The target is tubulin-specific chaperone A from Araneoidea.

Target sequence: MVYCCKIDEITRITKEVYYYEKEVVREKQRLEKLKNEGKDEYVLKNQEEVIRESARMVPYCMNELQAAYTELKALLESESNLSETEEYQTSTTILKDAGALLAQ

Starting nanobody, numbered sequentially along the chain: EVQLVESGGGVVQPGGSLRLSCAASGFTLSNALVYWYRQAAGIERELIARIHRGGITYYVDSVKGRFTISRDNSENTMYLQMNSLRAEDTGLYYCAAVDPDMDEPGGAEYWGQGTLVTVSS

Predicted complex (target, then binder):
Amino acid sequence: MVYCCKIDEITRITKEVYYYEKEVVREKQRLEKLKNEGKDEYVLKNQEEVIRESARMVPYCMNELQAAYTELKALLESESNLSETEEYQTSTTILKDAGALLAQ
Amino acid sequence: EVQLVESGGGVVQPGGSLRLSCAASGFTLSNALVYWYRQAAGIERELIARIHRGGITYYVDSVKGRFTISRDNSENTMYLQMNSLRAEDTGLYYCAAVDPDMDEPGGAEYWGQGTLVTVSS
């Protein structure tokens, strides 16, 4: 119950990190296409701002992930008597994966 | 099956207003990442507005102050309110959404088919 909400939150944030990383790559490729087509400086500067905005979302999501990680970790430590439940075991797996992403 | 359906486009005079809608079915929009793009004739599709699941918004400079992106979770619908419309706002407007709950790295990305906005006298 409480674990399910945190599991869903961490999973969602992790997918957002991957999405924004992919978006940055895609928008950089679009910038190169626009340069090759000879688009004017205003168009190129607007595309550069799109790239910077997408790139800022990566550290924003990582901060949210860190907060959710810390909260779930504290819950697991305080409720170790539930260690055999499926939700507890899923939470430990999710924490391990999130911890690896945060350590990068 | 997942669908995004845009509506609300039409012909409007310069200085006028339109409200575009993006209705989602097949997934819950409340935690989705939602974007509005536009495409003028002969130009690449451009991102114009974005709203993230925490409510953080982004607008390109050319629409900032005139357009507002929002969501209505009770209707599973996103909106783009467009005020002070100009001739250069003419184009095909698309909504797009990313559902991060899908079991794929980066979530699943969905696109609507577009709604036409024409700003002319």

The structures and binding effects described here are plausible, but all are predictions, not measurements.

## Tyrosine 58 in CDR2

What happens when the binder changes from Y to F at position 58, where its ring rests against the target's E49 and E53?

The variant is predicted to bind more tightly and becomes the running best. F58 keeps the same neighbours, so the contacts don't explain the gain. One possibility is that the tyrosine's hydroxyl gives up water at the interface without getting a hydrogen bond in return.

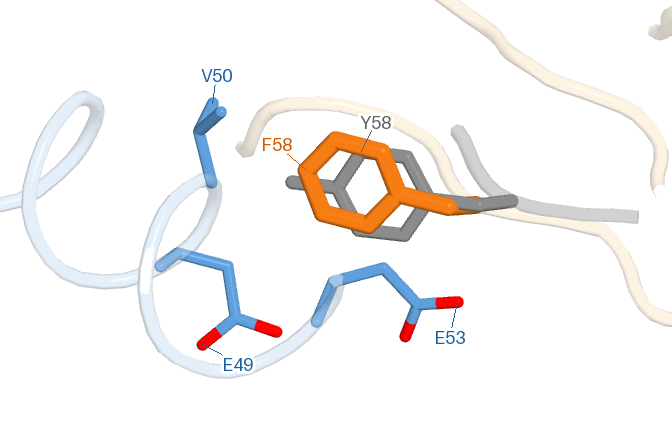
Y to F at position 58, with the old side chain in gray, the new one in orange, and target residues E49, V50 and E53 in blue. Only one of the repeated predictions is pictured each time, with dashes for its possible hydrogen bonds; some don't hold up in repeat predictions, and the text doesn't count them.

## An acid at position 100

In the binder's CDR3, P100 lies against the target's R12 and E16. How does P to E at position 100 fare?

It ranks lower, so proline stays. E100 only grazes the target's R12, K15 and Y19, and a salt bridge from binder E44 to target R30 is lost elsewhere. The glutamate seems to surrender proline's packing without finding a firm partner, and the target's E16 may repel it.

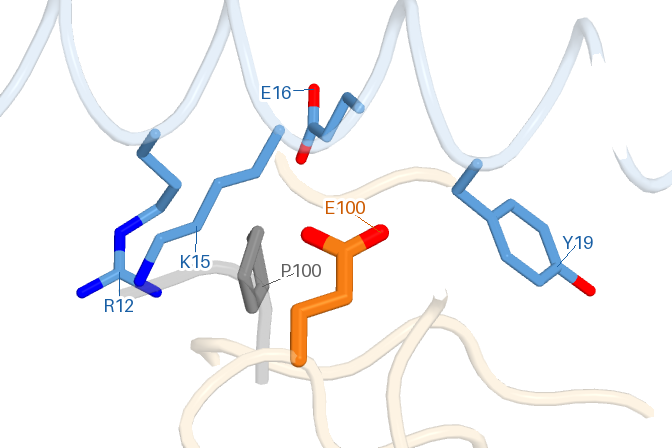
P to E at position 100, with target residues R12, K15, E16 and Y19.

## A ring at position 33

The binder's L33, in CDR1, nestles among the target's E16, Y19 and Y20. Does L to Y at position 33 suit this partly aromatic patch?

The mutation is expected to hurt, and leucine is kept. The variant has no reliable modelled pose, but a reasonable guess is that a long, rigid ring fits poorly in the space leucine fills.

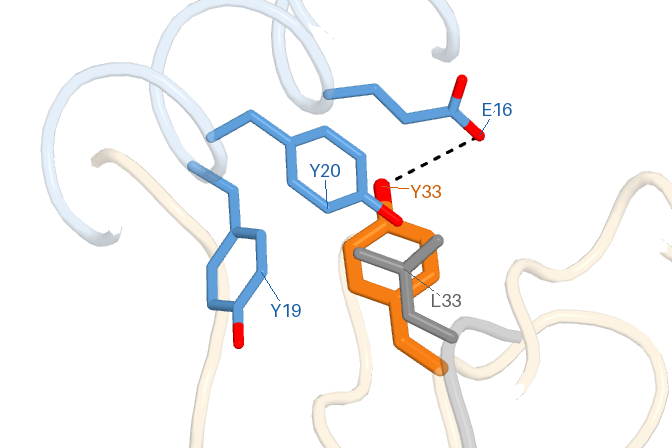
L to Y at position 33, beside the target's E16, Y19 and Y20.

## Tryptophan at position 50

R50 in CDR2 forms a salt bridge with the target's E23 and a hydrogen bond with its S54. What does R to W at position 50 do?

It is predicted to diminish binding and is set aside. Where W50 would sit is uncertain. Tryptophan has no charge to offer E23, so the loss of that pairing is a likely cost.

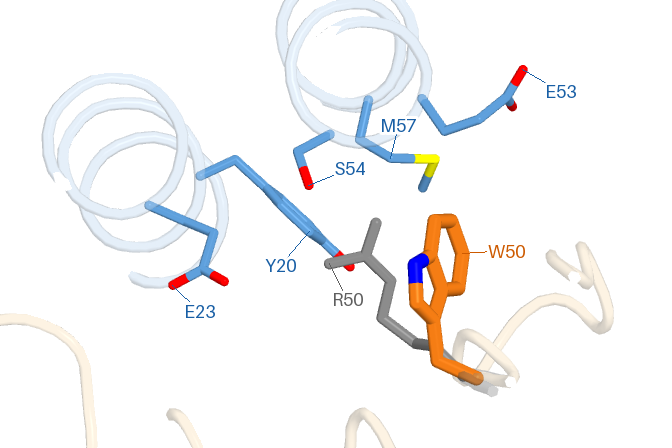
R to W at position 50, with target residues Y20, E23, E53, S54 and M57.

## Histidine 52 in CDR2

The binder's H52 hydrogen-bonds to the target's Y20 and presses against Y20, M57 and Y60. What comes of H to R at position 52?

The variant ranks about level with the running best, which keeps its histidine. R52 forms salt bridges with the target's E16 and E64 and still touches M57, while binder R50 gains a bridge to target E53. The new charge pairs may simply offset the lost contacts with the tyrosines.

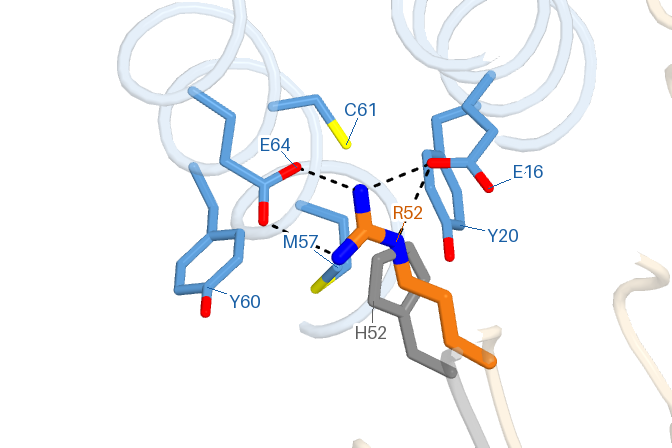
H to R at position 52, among the target's E16, Y20, M57, Y60 and E64.

## Alanine at position 53

The binder's R53, also in CDR2, makes salt bridges with the target's E16 and E64, but it lies against the target's R12, another positive charge. How does R to A at position 53 shift that balance?

The variant is predicted to bind far more weakly, so arginine remains. A53 cannot be placed with confidence. A methyl group cannot replace the salt bridges, which probably outweigh any repulsion from R12.

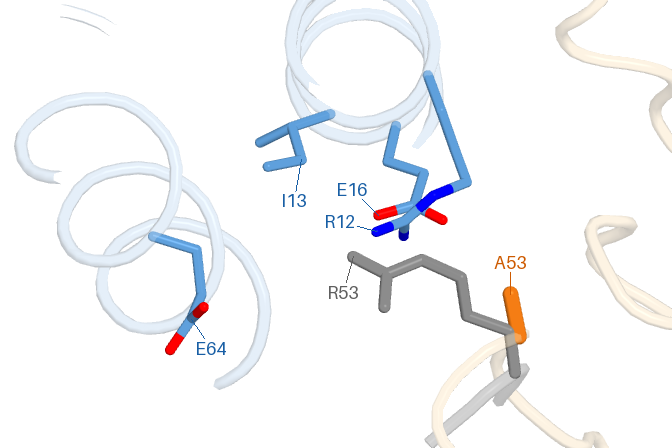
R to A at position 53, with target residues R12, I13, E16 and E64.

## Methionine 102 in CDR3

In the running best, M102 has no consistent contact with the target. Does M to W at position 102 make a difference?

Predicted binding is essentially unchanged, and the mutation is not carried forward. W102 merely brushes the target's K15, suggesting that a side chain here has little surface within reach.

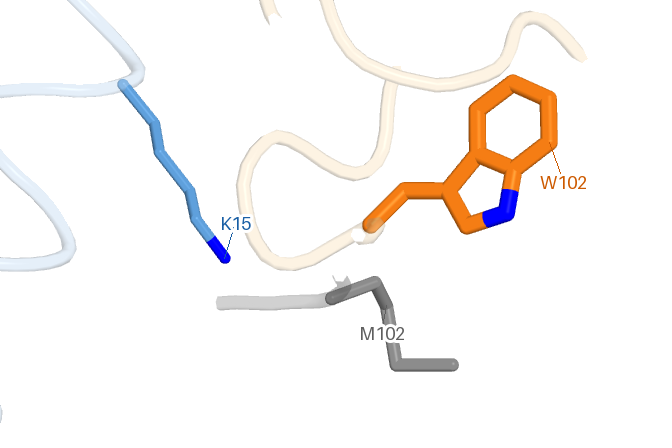
M to W at position 102, near the target's K15.

## Alanine at position 98

V98 in CDR3 leans on the target's Y19. What is the effect of shortening it, with V to A at position 98?

This is expected to neither help nor hurt, so valine stays. A98 still meets Y19, the backbone of binder G107 gains a hydrogen bond to that tyrosine, and binder R50 pairs with target E53. These adjustments may make up for the smaller side chain.

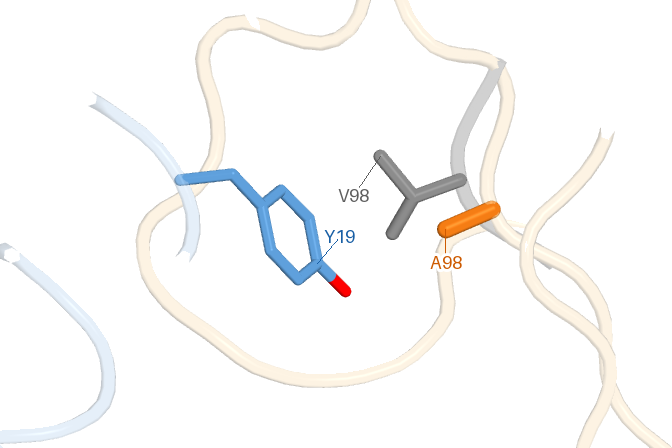
V to A at position 98, beside the target's Y19.

## Asparagine 31 in CDR1

The binder's N31 makes only glancing contact with the target's R12 and E16. What does a negative charge do here, with N to E at position 31?

The ranking hardly moves, and the running best stands. E31 skims R12 without forming a salt bridge, though binder R50 gains one with target E53. Position 31 may be too peripheral for the charge to matter.

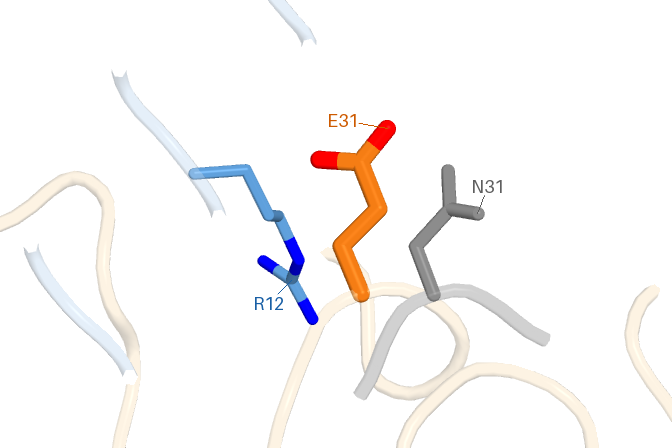
N to E at position 31, near the target's R12.

## Aspartate at position 50

How does the binder respond to R to D at position 50, which reverses the charge of the residue bonded to the target's E23 and S54?

The variant ranks far lower and is dropped. Its pose is too uncertain to read contacts from, but aspartate would bring a negative charge toward the target's E23 and E53, plausibly turning attraction into repulsion.

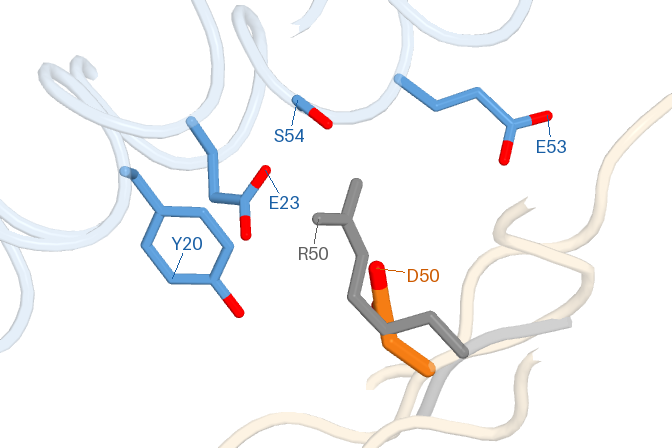
R to D at position 50, with target residues Y20, E23, E53 and S54.

## A base at position 100

What about P to K at position 100, which puts a positive charge where proline touches the target's R12 and E16?

The variant is predicted to bind about as tightly as the running best, and proline is retained. K100 makes a backbone hydrogen bond with the target's K15, and binder R50 picks up a salt bridge to target E53. Proline itself appears dispensable, which hints that glutamate's problem here is its charge.

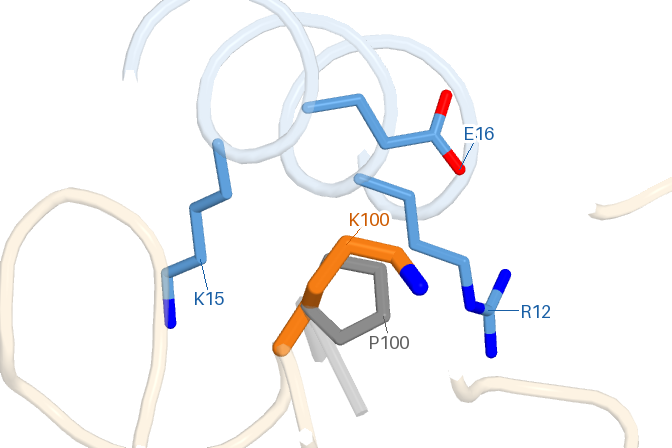
P to K at position 100, with the target's R12, K15 and E16.

## Tyrosine at position 50

Tyrosine is long and can donate a hydrogen bond. With R to Y at position 50, can it take over arginine's links to the target's E23 and S54?

The mutation is expected to hurt badly, and R50 stays. No dependable pose emerges. With tryptophan, aspartate and tyrosine all ranking below arginine, the simplest reading is that this acidic patch favors a positive charge.

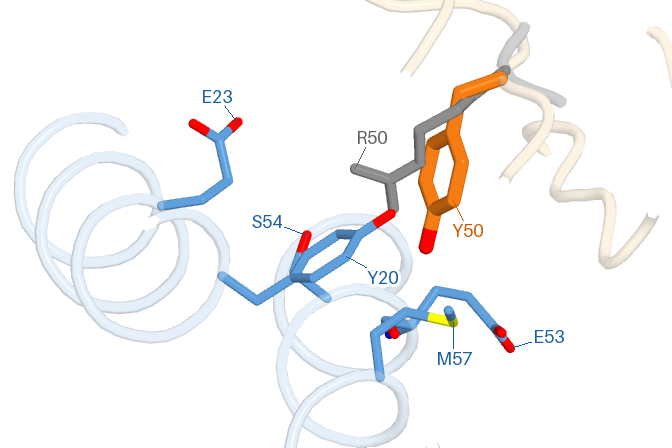
R to Y at position 50, among target residues Y20, E23, E53, S54 and M57.

## Glycine 106 in CDR3

The binder's G106 has no side chain and no lasting contact with the target. What follows from G to D at position 106?

The mutation is predicted to boost binding and joins F58 in the running best. D106 settles against the target's Y18 and Y19 and forms a salt bridge with its K22, while binder D101 gains a bridge to target R12. The gain probably comes from giving an idle position both packing and a complementary charge.

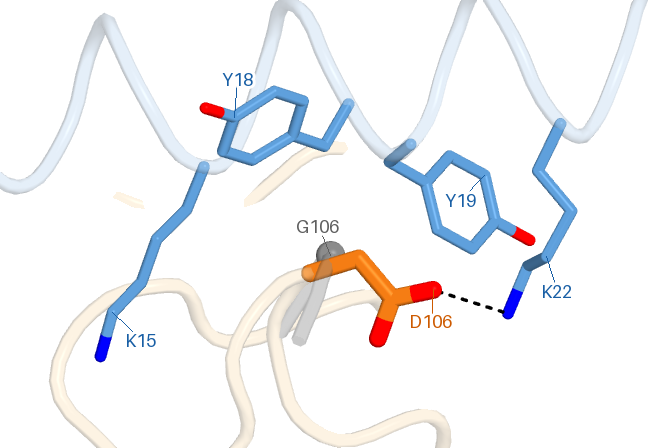
G to D at position 106, with target residues K15, Y18, Y19 and K22.

## Threonine at position 53

In the new running best, binder R53 still rests on the target's R12 and bridges to its E16 and E64. Can a small polar residue serve, with R to T at position 53?

This variant ranks far lower and is discarded. T53 scarcely reaches R12 and E16, and the bridge from binder D101 to target R12 disappears. Threonine seems to lack both the length and the charge to engage the glutamates.

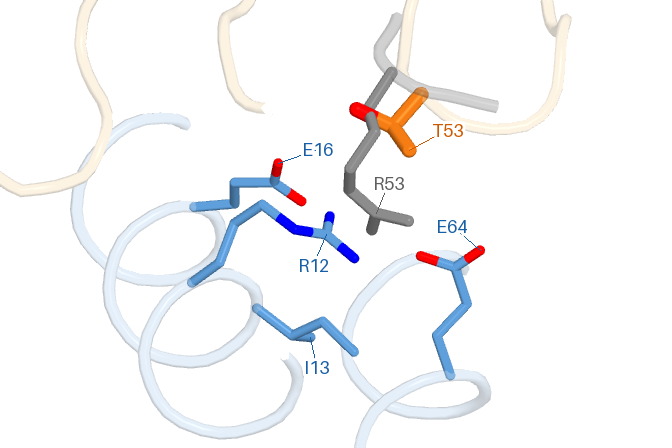
R to T at position 53, beside the target's R12, I13, E16 and E64.

## Tryptophan at position 53

What if a large ring replaces arginine beside the target's R12, E16 and E64, through R to W at position 53?

The variant is predicted to bind more weakly, so arginine holds its place. W53 lies against the target's R12, I13 and E16 and hydrogen-bonds to E16. Elsewhere, binder E46 and R50 gain hydrogen bonds to target N46 and S54, respectively. These contacts may partly repay the missing salt bridges, which would explain a milder drop than with alanine or threonine.

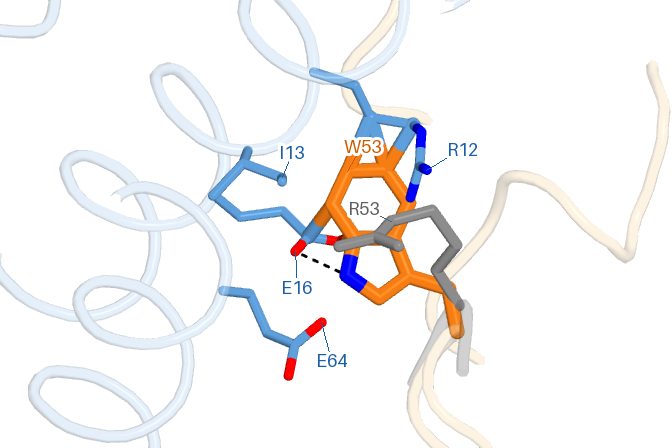
R to W at position 53, with target residues R12, I13, E16 and E64.

## Glutamate at position 53

The binder's R53 touches both kinds of charge on the target: positive R12, and negative E16 and E64. Which way does R to E at position 53 tip things?

It is predicted to diminish binding sharply and is not kept. The modelled placement is unreliable, but repulsion from E16 and E64, on top of the lost salt bridges, probably exceeds any attraction to R12.

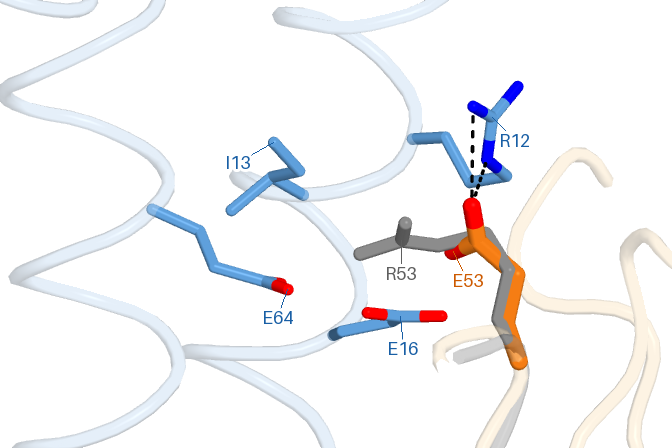
R to E at position 53 of the binder, near the target's R12, I13, E16 and E64.

## Glutamate 104 in CDR3

The binder's E104 meets the target through a backbone hydrogen bond with K15. Does E to W at position 104 change the picture?

The variant ranks about the same, leaving glutamate in place. W104 rests on the target's K15 and Y18, and binder D101 gains a salt bridge to K15. The backbone bond from position 104 is no longer seen, so this may be an even trade.

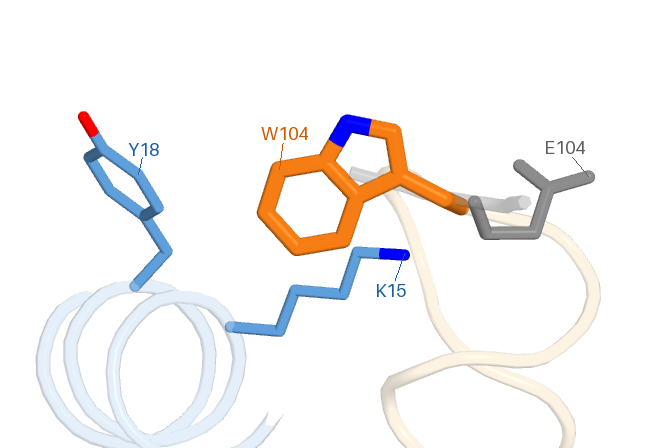
E to W at position 104, with the target's K15 and Y18.

## Methionine at position 98

The binder's V98 touches the target at Y19. How does a longer, more flexible side chain fare, with V to M at position 98?

The mutation is expected to help, and it enters the running best. M98 contacts the target's E16 as well as Y19, and binder E109 now lies against Y19 too, although binder R53 loses its packing against target R12. Since alanine makes little difference here, the benefit plausibly comes from reaching surface that neither shorter residue covers.

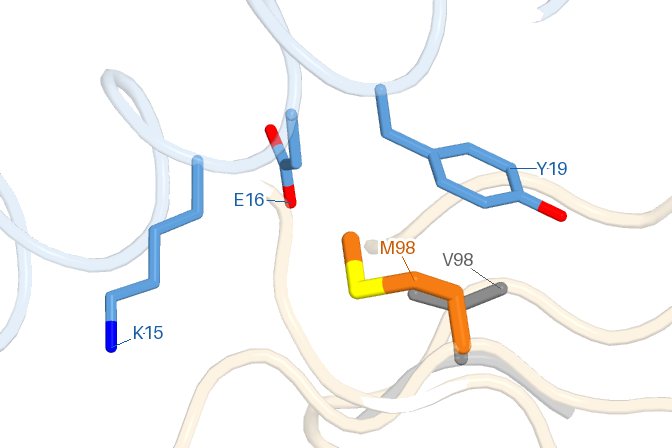
V to M at position 98, with target residues K15, E16 and Y19.

## Glutamate 109 in CDR3

Besides lying against the target's Y19, binder E109 hydrogen-bonds to it and forms a salt bridge with target R26. What does a nonpolar residue do here, with E to V at position 109?

The variant ranks lower, so glutamate is kept. V109 makes only faint contact with Y19, while binder Y35 gains a hydrogen bond to that tyrosine. This apparently falls short of replacing the salt bridge and glutamate's own hold on Y19.

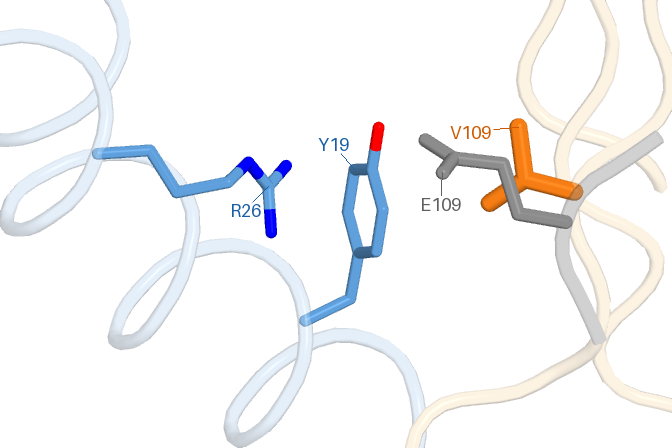
E to V at position 109, beside the target's Y19 and R26.

## What this target wants from a binder

The best design overall carries Y to F at position 58, V to M at position 98 and G to D at position 106. It ranks far higher than the starting nanobody, and its interface is predicted with moderate confidence.

Final sequence: EVQLVESGGGVVQPGGSLRLSCAASGFTLSNALVYWYRQAAGIERELIARIHRGGITFYVDSVKGRFTISRDNSENTMYLQMNSLRAEDTGLYYCAAMDPDMDEPDGAEYWGQGTLVTVSS

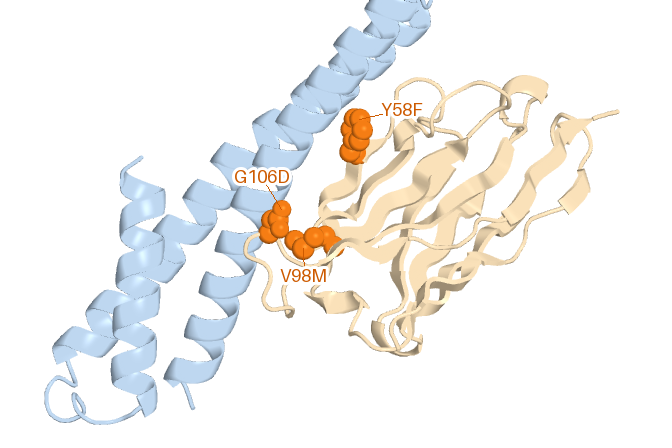
The final complex, with the target in pale blue, the binder in pale orange and the side chains that differ from the start as orange spheres.

The predictions favor a binder that matches the charges along the target's helices. In CDR2, that means long, positive side chains: R50 for the target's E23 and E53, and R53 for its E16 and E64. Every replacement tried at either position ranks lower. In CDR3, acids face the target's basic residues, with D106 at K22 and E109 at R26. Binder D101 likewise pairs with target R12, though no variant tests it.

Around the target's Y19 and Y20, the predictions favor flexible nonpolar packing, with leucine over tyrosine at binder position 33 and methionine over valine at 98. At position 58, phenylalanine is preferred to tyrosine against the target's V50 and E53. Binder positions 31, 52, 102 and 104 accept the substitutions tried without a clear gain, so extra modelled contacts alone do not promise a higher rank.

The changes to avoid, by these predictions, are small, aromatic or acidic replacements for the binder's R50 and R53, a bulky ring at position 33, an acid at 100, and a short nonpolar residue in place of E109.